The target was a DinB-like domain-containing protein from Bacteroidota.

Target sequence: MYLKEPIVNLFAQLSELLKALTDDQFIKQIPIMSSATIGQHMRHIIEFYLALDQGYISGEVNYDQRKRDHAIETDRYFAIAKLQQIAASIEKPNHQLLLAANYTIANNDEFTVPSSYYRELVYNLEHTVHHMALIRIAVAEFSSISLPIDFGLAISTLKYRNECAQ

Starting nanobody, numbered sequentially along the chain: QVQLQESGGGLVQPGGSLRLSCAASGSISTFFLMGWYRQAPGKQRELVAAIFDDGNTYYADSVKGRFTISRDNAKNTVYLQMNSLKPEDTAVYYCTALDLSRYQGYWGQGTQVTVSS

The two are predicted to dock like this:
């Protein structure tokens, strides 16, 4: 499966960071991120993948109606365990899915669009990269923790850098 | 090569107890996490309990107060004591271990636990 390695590499980066953080740093509100915490960003990443995994079983994914587990945002070790859970089940055959969403404030009507498991994995990969960019800002704000130079970089960005460094 | 082998599953009546064991062979590494996940037919694999290299533990809400996880680092073995078992605990239970330094996760083949009268 082509998508497993890039996703698992990001999970490795996240897990190493979470092990290096303190409990207080994991839940510290960061003003530049509208007082969000690293734990909240981790919960968002993890819950989206878990919603997709459930949607693989049911045939429909709705990230707005995902199950919420606030222990993920307050317990960094639990977050690492959840990342491992996701990594273990991520390699599956491609499968047609419906993506359900409600973009209208005025009503509760959902709409659906055709999607697939691999299409949603690509979305979740980019969603992970987005949150990791915000996490990088948070780490720089309050700690001297050294992040790898490629922390949260998309594979396409790394390939571009390699080609330009010649 | 690291292999995980579960044992101790079986059939038990509601209110009964089982003790699951999982031994890791083929590794001298200390695992960051050892734990138990379970999967019922048609459901996601869910985390049941985990024990970390610093002794911290996690339990799912559905098993708190009934299940106890422990590990023996000398034997690279994790245990799950399951008390006051309910029909809802029926699942295949998978042992897992995570070597965080290489981000290498291992999984057992699973052991069936059935709670039925």
């Amino acid at each position: 499966m082509y998508l497993k390695e890039p996703i698992v590499n990001l999970f490795a980066q996240l897990s190493e960071l979470l092990k290096a953080l303190t409990d207080d740093q994991f839940i510290k509100q960061i003003p530049i991120m509208s007082s969000a915490t690293i734990g909240q960003h981790m919960r968002h990443i993890i819950e989206f993948y878990l919603a997709l995994d459930q949607g693989y079983i049911s045939g429909e994914v709705n990230y707005d109606q995902r199950k919420r587990d606030h222990a993920i945002e307050t317990d960094r070790y639990f977050a690492i365990a959840k990342l491992q859970q996701i990594a273990a089940s991520i390699e599956k055959p491609n499968h047609q899915l419906l993506l359900a969403a409600n973009y209208t404030i005025a009503n509760n009507d959902e709409f659906t669009v055709p999607s697939s498991y691999y299409r949603e994995l690509v979305y979740n990969l980019e969603h992970t990269v987005h949150h990791m960019a915000l996490i990088r800002i948070a780490v720089a704000e309050f700690s001297s923790i050294s992040l790898p130079i490629d922390f949260g970089l998309a594979i396409s960005t790394l390939k571009y850098r390699n080609e330009c460094a010649q | 090569q690291v292999q995980l082998q579960e044992s101790g599953g079986g059939l038990v009546q509601p209110g009964g107890s089982l003790r699951l064991s999982c031994a890791a062979s083929g590794s001298i590494s200390t695992f960051f996490l050892m734990g138990w996940y379970r999967q019922a037919p048609g459901k996601q694999r869910e985390l049941v309990a985990a024990i970390f290299d610093d002794g911290n533990t996690y339990y799912a809400d559905s098993v708190k107060g009934r299940f106890t996880i422990s590990r023996d680092n000398a034997k690279n073995t994790v245990y799950l004591q399951m008390n006051s078992l309910k029909p809802e605990d029926t699942a295949v239970y998978y042992c897992t271990a995570l070597d965080l330094s290489r981000y290498q996760g291992y999984w057992g083949q699973g052991t069936q636990v059935t709670v039925s009268s």

All structures and effects on binding described here were computed rather than measured, and each outcome reflects how a structure prediction model judged the interface.

The first variant carried Y58L in the binder's CDR2, where the tyrosine had rested against target F78. It ranked higher than the starting design and became the incumbent. L58 contacted both Y77 and F78 of the target, although the backbone of binder A97 lost a hydrogen bond to target Q84. A compact, branched hydrophobic side chain may have fitted this aromatic pair better than another ring.

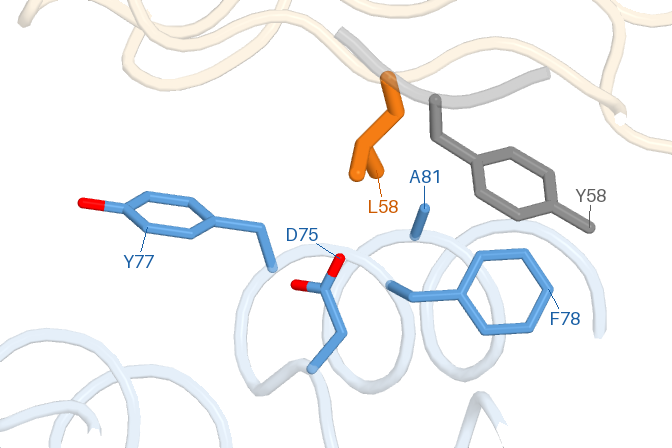
Y58L is shown near target Y77, F78 and A81, with the old side chain gray, the new one orange and target residues blue. Throughout, dashed lines are the polar contacts of just the one model drawn; the text follows the consensus of the predictions, so the two can differ.

The substitution D53W replaced a CDR2 aspartate that only grazed target K19 in the incumbent. Predicted binding was much stronger, and W53 was carried forward with L58. The tryptophan lay against target K19, Y77 and I80, while binder F32, Y37 and F52 gained contacts and L33 and Q44 lost some. Its broad indole ring probably covered a nonpolar patch, including the hydrocarbon stem of the lysine, that aspartate could not fill.

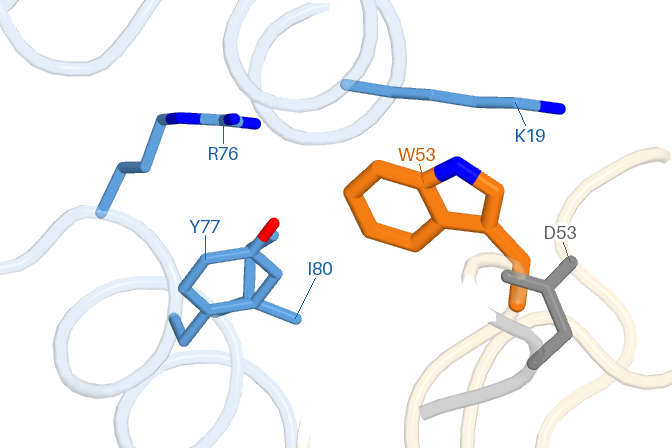
D53W is shown with target K19, R76, Y77 and I80.

In CDR1, F32A and L33I were made together. F32 had contacted target S15, K19 and I80, whereas L33 only brushed target I80 and A81. The pair ranked far below the incumbent. A32 made no persistent contact, I33 remained marginal, and binder F52 and L58 each lost some packing. Removal of the phenyl ring was the likelier cause, but the two substitutions were not separated.

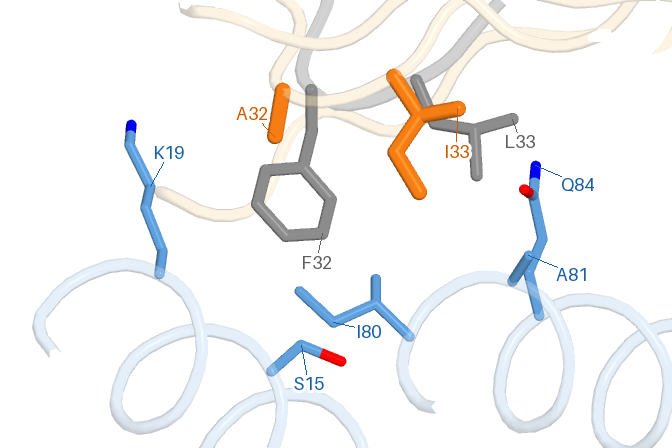
F32A and L33I are shown with target S15, K19, I80 and A81.

Y103R altered a CDR3 tyrosine that touched target V8, F11, A12 and A87 and hydrogen-bonded to the backbone of target Q84. The ranking was essentially unchanged, so the incumbent was retained. R103 kept the contact with target A12 and formed a salt bridge to target E16. This charge pairing may have offset the packing lost here and at binder W53 and L98.

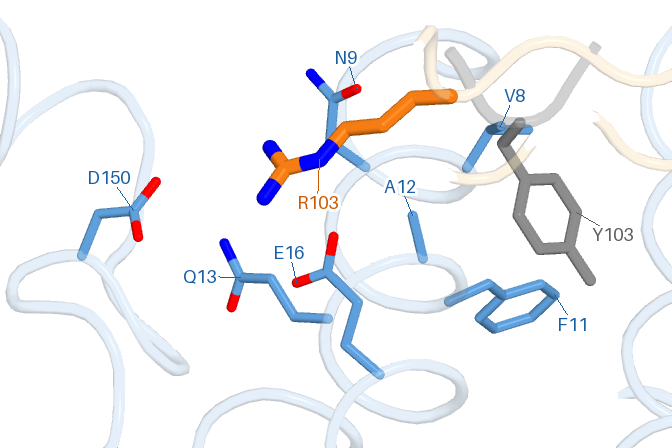
Y103R is shown with target V8, F11, A12, E16 and D150.

The next variant combined L98S and Y103N in CDR3, replacing a leucine that lay on target Q84 and the tyrosine that reached target V8, F11, A12 and A87. It ranked about level with the incumbent and was not adopted. S98 made only glancing contact with target Q84, as did N103 with target V8. The contacts did not explain why so much packing could be lost without penalty.

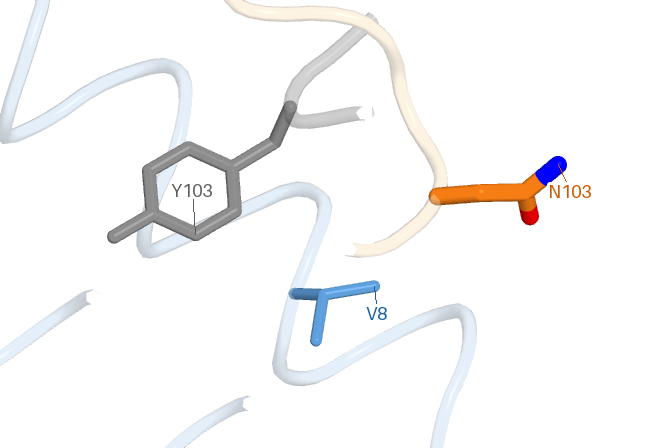
Y103N is shown near target V8, with the earlier binder superimposed on the new pose.

W53D and N56R were paired in CDR2. W53 had covered target K19, Y77 and I80, and N56 had packed against and hydrogen-bonded to target Y77. The combination was expected to reduce affinity greatly. The restored aspartate scarcely reached target K19, while R56 stayed on target Y77 and formed a salt bridge to target D23 but sat near the positive charge of target R76. Loss of the tryptophan probably mattered, given its earlier benefit, and repulsion may have added to the cost.

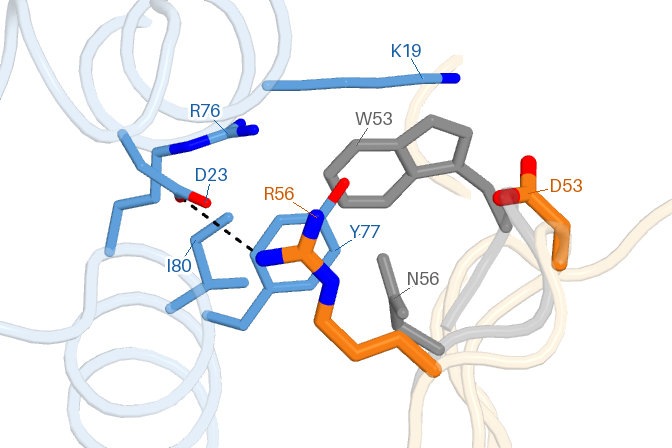
W53D and N56R are shown with target K19, D23, R76, Y77 and I80.

Y103N was then made alone, removing the ring that contacted target V8, F11, A12 and A87 while leaving binder L98 in place. This variant ranked far worse, and it could not be placed reliably on the target. Lost hydrophobic packing would be a natural explanation, but the same substitution had been tolerated alongside L98S. Its effect therefore seemed to depend on the rest of the loop.

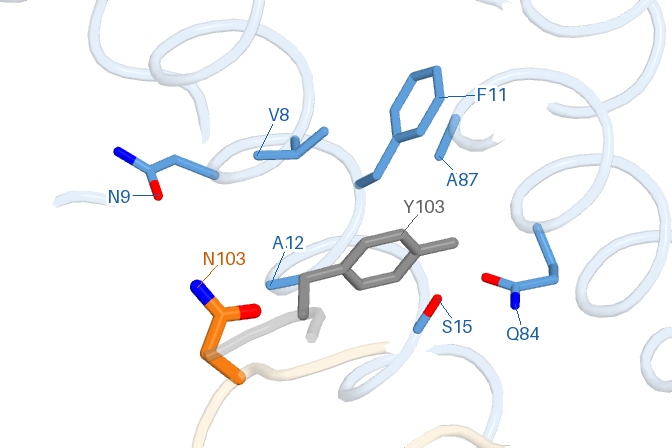
Y103N is overlaid on the earlier design's pose, near target V8, F11, A12, Q84 and A87.

L98I exchanged the CDR3 leucine resting on target Q84 for its isomer. Predicted binding was weaker. I98 still touched target Q84, but binder Y103 lost its contacts with target V8 and F11. Isoleucine branches closer to the backbone than leucine and may have shifted the loop, disturbing a nearby residue while preserving its own contact.

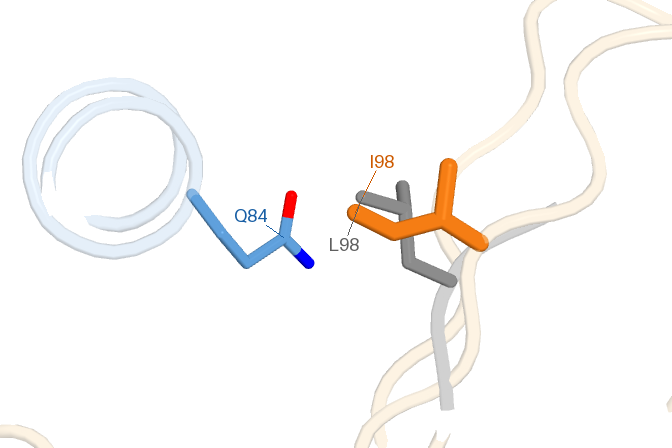
L98I is shown beside target Q84.

With W53F, a smaller aromatic residue took the CDR2 position that spanned target K19, Y77 and I80. The variant ranked much lower. F53 only skimmed target Y77, and binder F32, Y37 and L47 lost the same contacts as in the W53D and N56R pair, although F32 and L100 gained others. Aromatic character alone was apparently insufficient, suggesting that the site needed the reach of the indole.

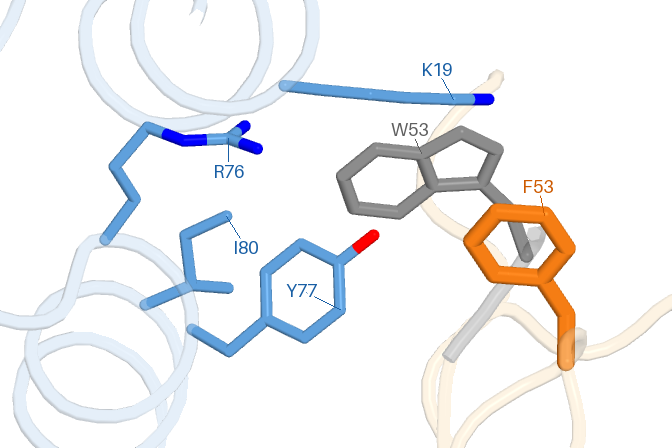
W53F is shown with target K19, R76, Y77 and I80.

Y103L put an aliphatic side chain in place of the CDR3 tyrosine, which contacted target V8, F11, A12 and A87 and the Q84 backbone. A large loss of affinity was predicted. Of these partners, L103 retained only A12. Leucine offered neither the hydrogen bond of tyrosine nor the salt bridge of arginine, although this could be only part of the reason, since the tolerated L98S and Y103N pair also lacked both.

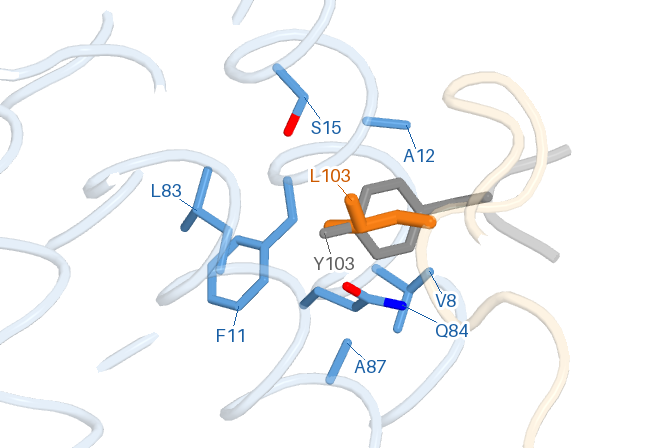
Y103L is shown with target V8, F11, A12, Q84 and A87.

In CDR2, D54W replaced an aspartate that both hydrogen-bonded to and lay against target Y77. It ranked far below the incumbent. No dependable binding geometry emerged, so new contacts could not be assigned. The bulky ring may have sacrificed the hydrogen bond and crowded a loop already gathered around the target tyrosine.

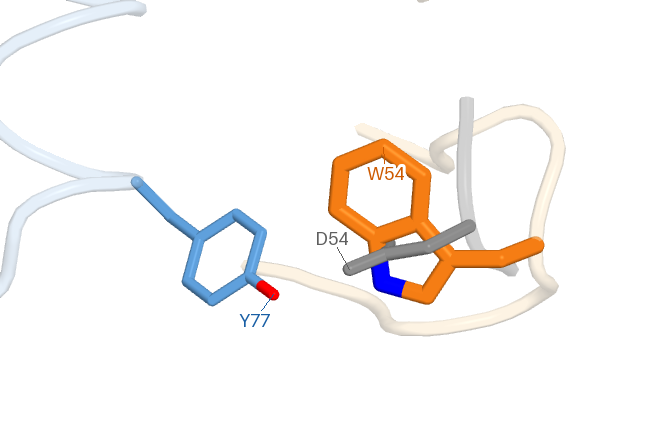
D54W is overlaid on the earlier design's pose, beside target Y77.

D54P placed proline at the same position, again replacing a hydrogen-bonding partner of target Y77. Predicted binding was far weaker, and the arrangement of the complex was uncertain. Proline has no polar side-chain group and restricts the backbone, so it could have both removed the bond and distorted CDR2.

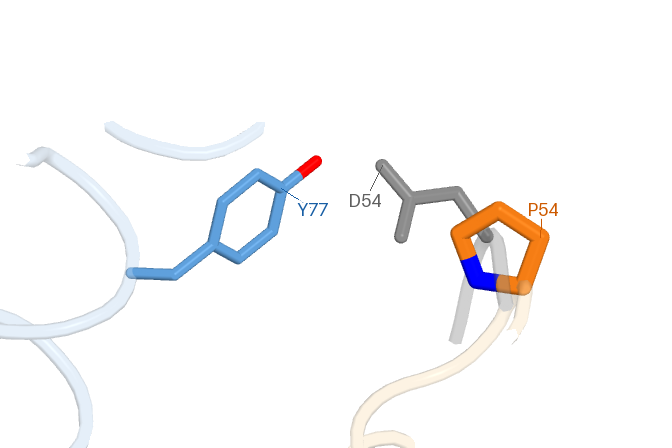
D54P is shown beside target Y77.

L58E introduced a negative charge where the CDR2 leucine sat against target Y77 and F78. The substitution was expected to reduce affinity sharply. E58 found no lasting partner, and binder W53 lost contact with target I80. A carboxylate is costly to withdraw from water and was probably ill suited to this aromatic surface, which had accommodated both tyrosine and leucine.

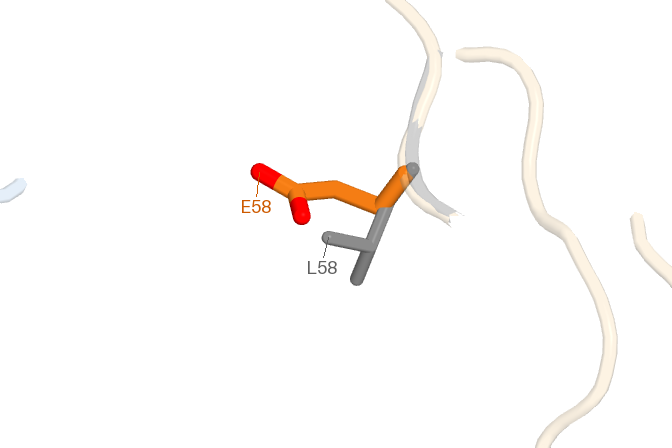
L58E is shown with the earlier binder superimposed on the new pose and no target residue near enough to draw.

F32L changed the CDR1 phenylalanine that contacted target S15, K19 and I80. The variant ranked much worse and yielded no trustworthy model of the complex. Together with the variant containing F32A, this suggested that the position needed the size or flat face of the ring, beyond simple hydrophobicity.

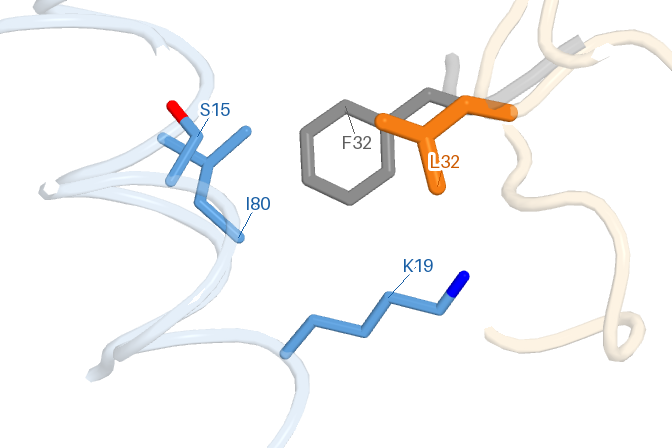
F32L is overlaid on the earlier design's pose, near target S15, K19 and I80.

N56K in CDR2 was combined with Y103R in CDR3. N56 had hydrogen-bonded to target Y77, and Y103 had engaged target V8, F11, A12, A87 and the Q84 backbone. The pair was expected to enhance affinity and became the new incumbent. K56 lay against target Y77 without the hydrogen bond, while R103 touched target A12, hydrogen-bonded to target N9 and formed salt bridges with target E16 and D150. This wider polar network plausibly helped. However, Y103R alone had been neutral, so the gain appeared to require K56, either in its own right or in combination.

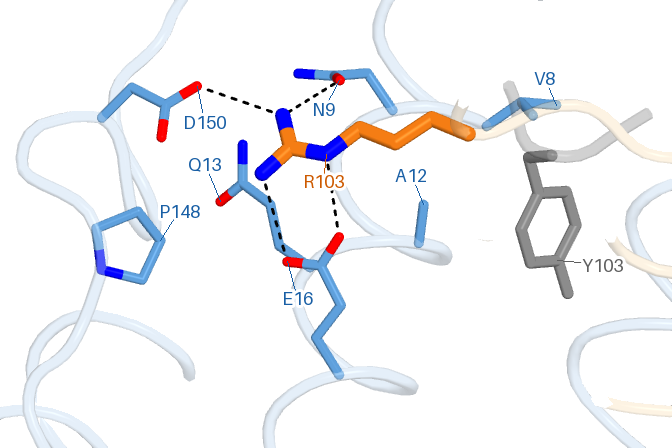
Y103R is shown with target N9, A12, Q13, E16 and D150.

F52W enlarged a CDR2 ring that rested on target Y77 and I80. Against the updated incumbent, it ranked far lower. W52 kept only the contact with target Y77, to which binder W53 lost its packing and binder D54 its hydrogen bond. Binder F32 also parted from target S15. The extra bulk probably displaced its neighbors, even though tryptophan had been favored one position along.

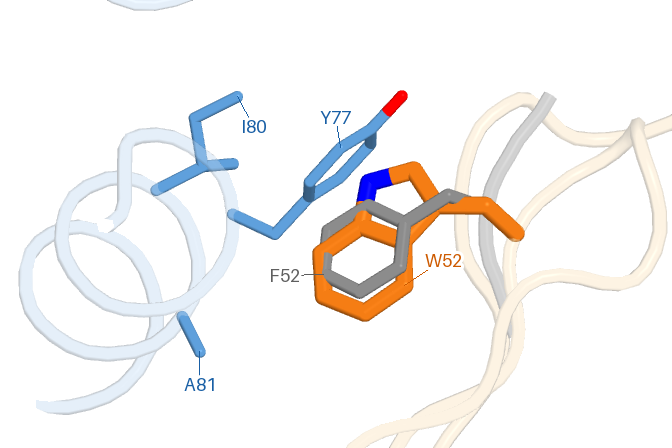
F52W is shown with target Y77, I80 and A81.

D54N and L98R were made together, changing the CDR2 aspartate bonded to target Y77 and a CDR3 leucine that now only brushed target S15 and Q84. Predicted binding was much weaker. N54 kept a hydrogen bond to target Y77 and R98 formed one to target Q84, but binder R103 lost its salt bridges to target E16 and D150. The added arginine may have repelled or repositioned R103, although neither substitution was tested alone.

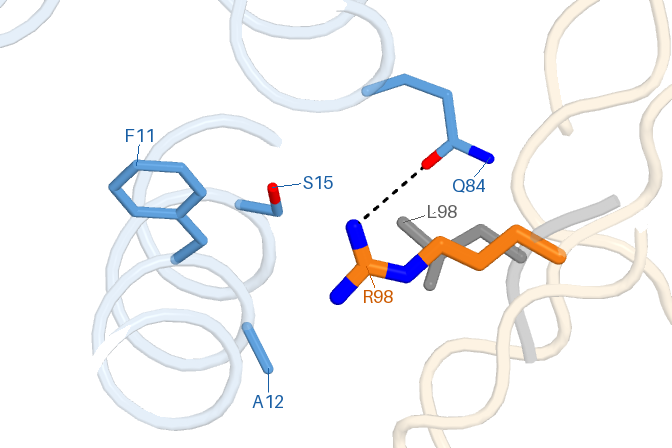
L98R is shown with target F11, A12, S15 and Q84.

L33A in CDR1 was paired with K56L in CDR2. L33 had made marginal contact with target I80 and Q84, and K56 had lain against target Y77. The variant ranked far worse, with no reliable placement on the target. L33 may have supported the surrounding loops, or position 56 may have needed a polar tip, but these possibilities could not be distinguished.

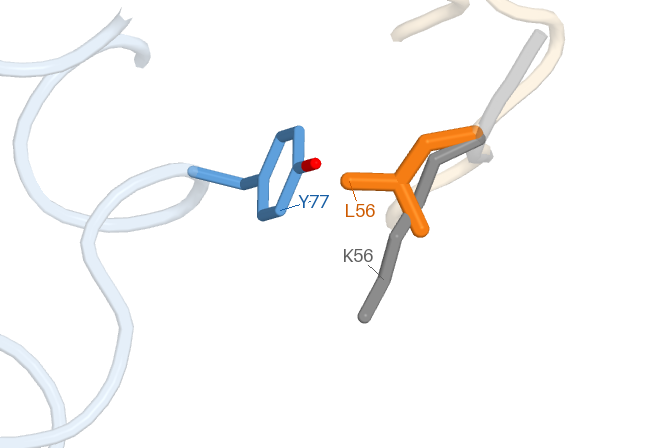
K56L is overlaid on the earlier design's pose, beside target Y77.

The best design overall carried D53W, N56K, Y58L and Y103R. It ranked far higher than the starting nanobody, and its interface was predicted with confidence.

Final sequence: QVQLQESGGGLVQPGGSLRLSCAASGSISTFFLMGWYRQAPGKQRELVAAIFWDGKTLYADSVKGRFTISRDNAKNTVYLQMNSLKPEDTAVYYCTALDLSRRQGYWGQGTQVTVSS

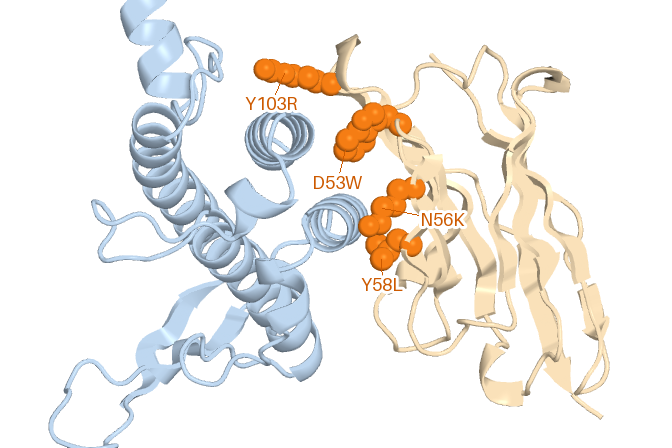
The whole final complex is shown with the target pale blue, the binder pale orange and the side chains that differ from the start as orange spheres.

Taken together, the predictions favored a binder that enclosed target Y77 and covered the adjacent K19, F78 and I80 with closely fitted side chains. On the binder, this meant phenylalanine at 32 and 52, tryptophan at 53, a hydrogen-bonding aspartate at 54 and leucine at 58. Arginine at 103, reaching target N9, E16 and D150, was favored when accompanied by lysine at 56. Framework residues Y37, Q44, R45, L47 and W107, with T96 and L100 in CDR3, completed the modelled interface but were never varied.

The predictions argued against smaller side chains at binder positions 32 and 53, a larger ring at 52, tryptophan or proline at 54, a negative charge at 58, and leucine or asparagine as a lone substitution at 103. They also disfavored substitutions that kept a local contact while costing a neighbor its own, as in the variants with isoleucine or arginine at 98.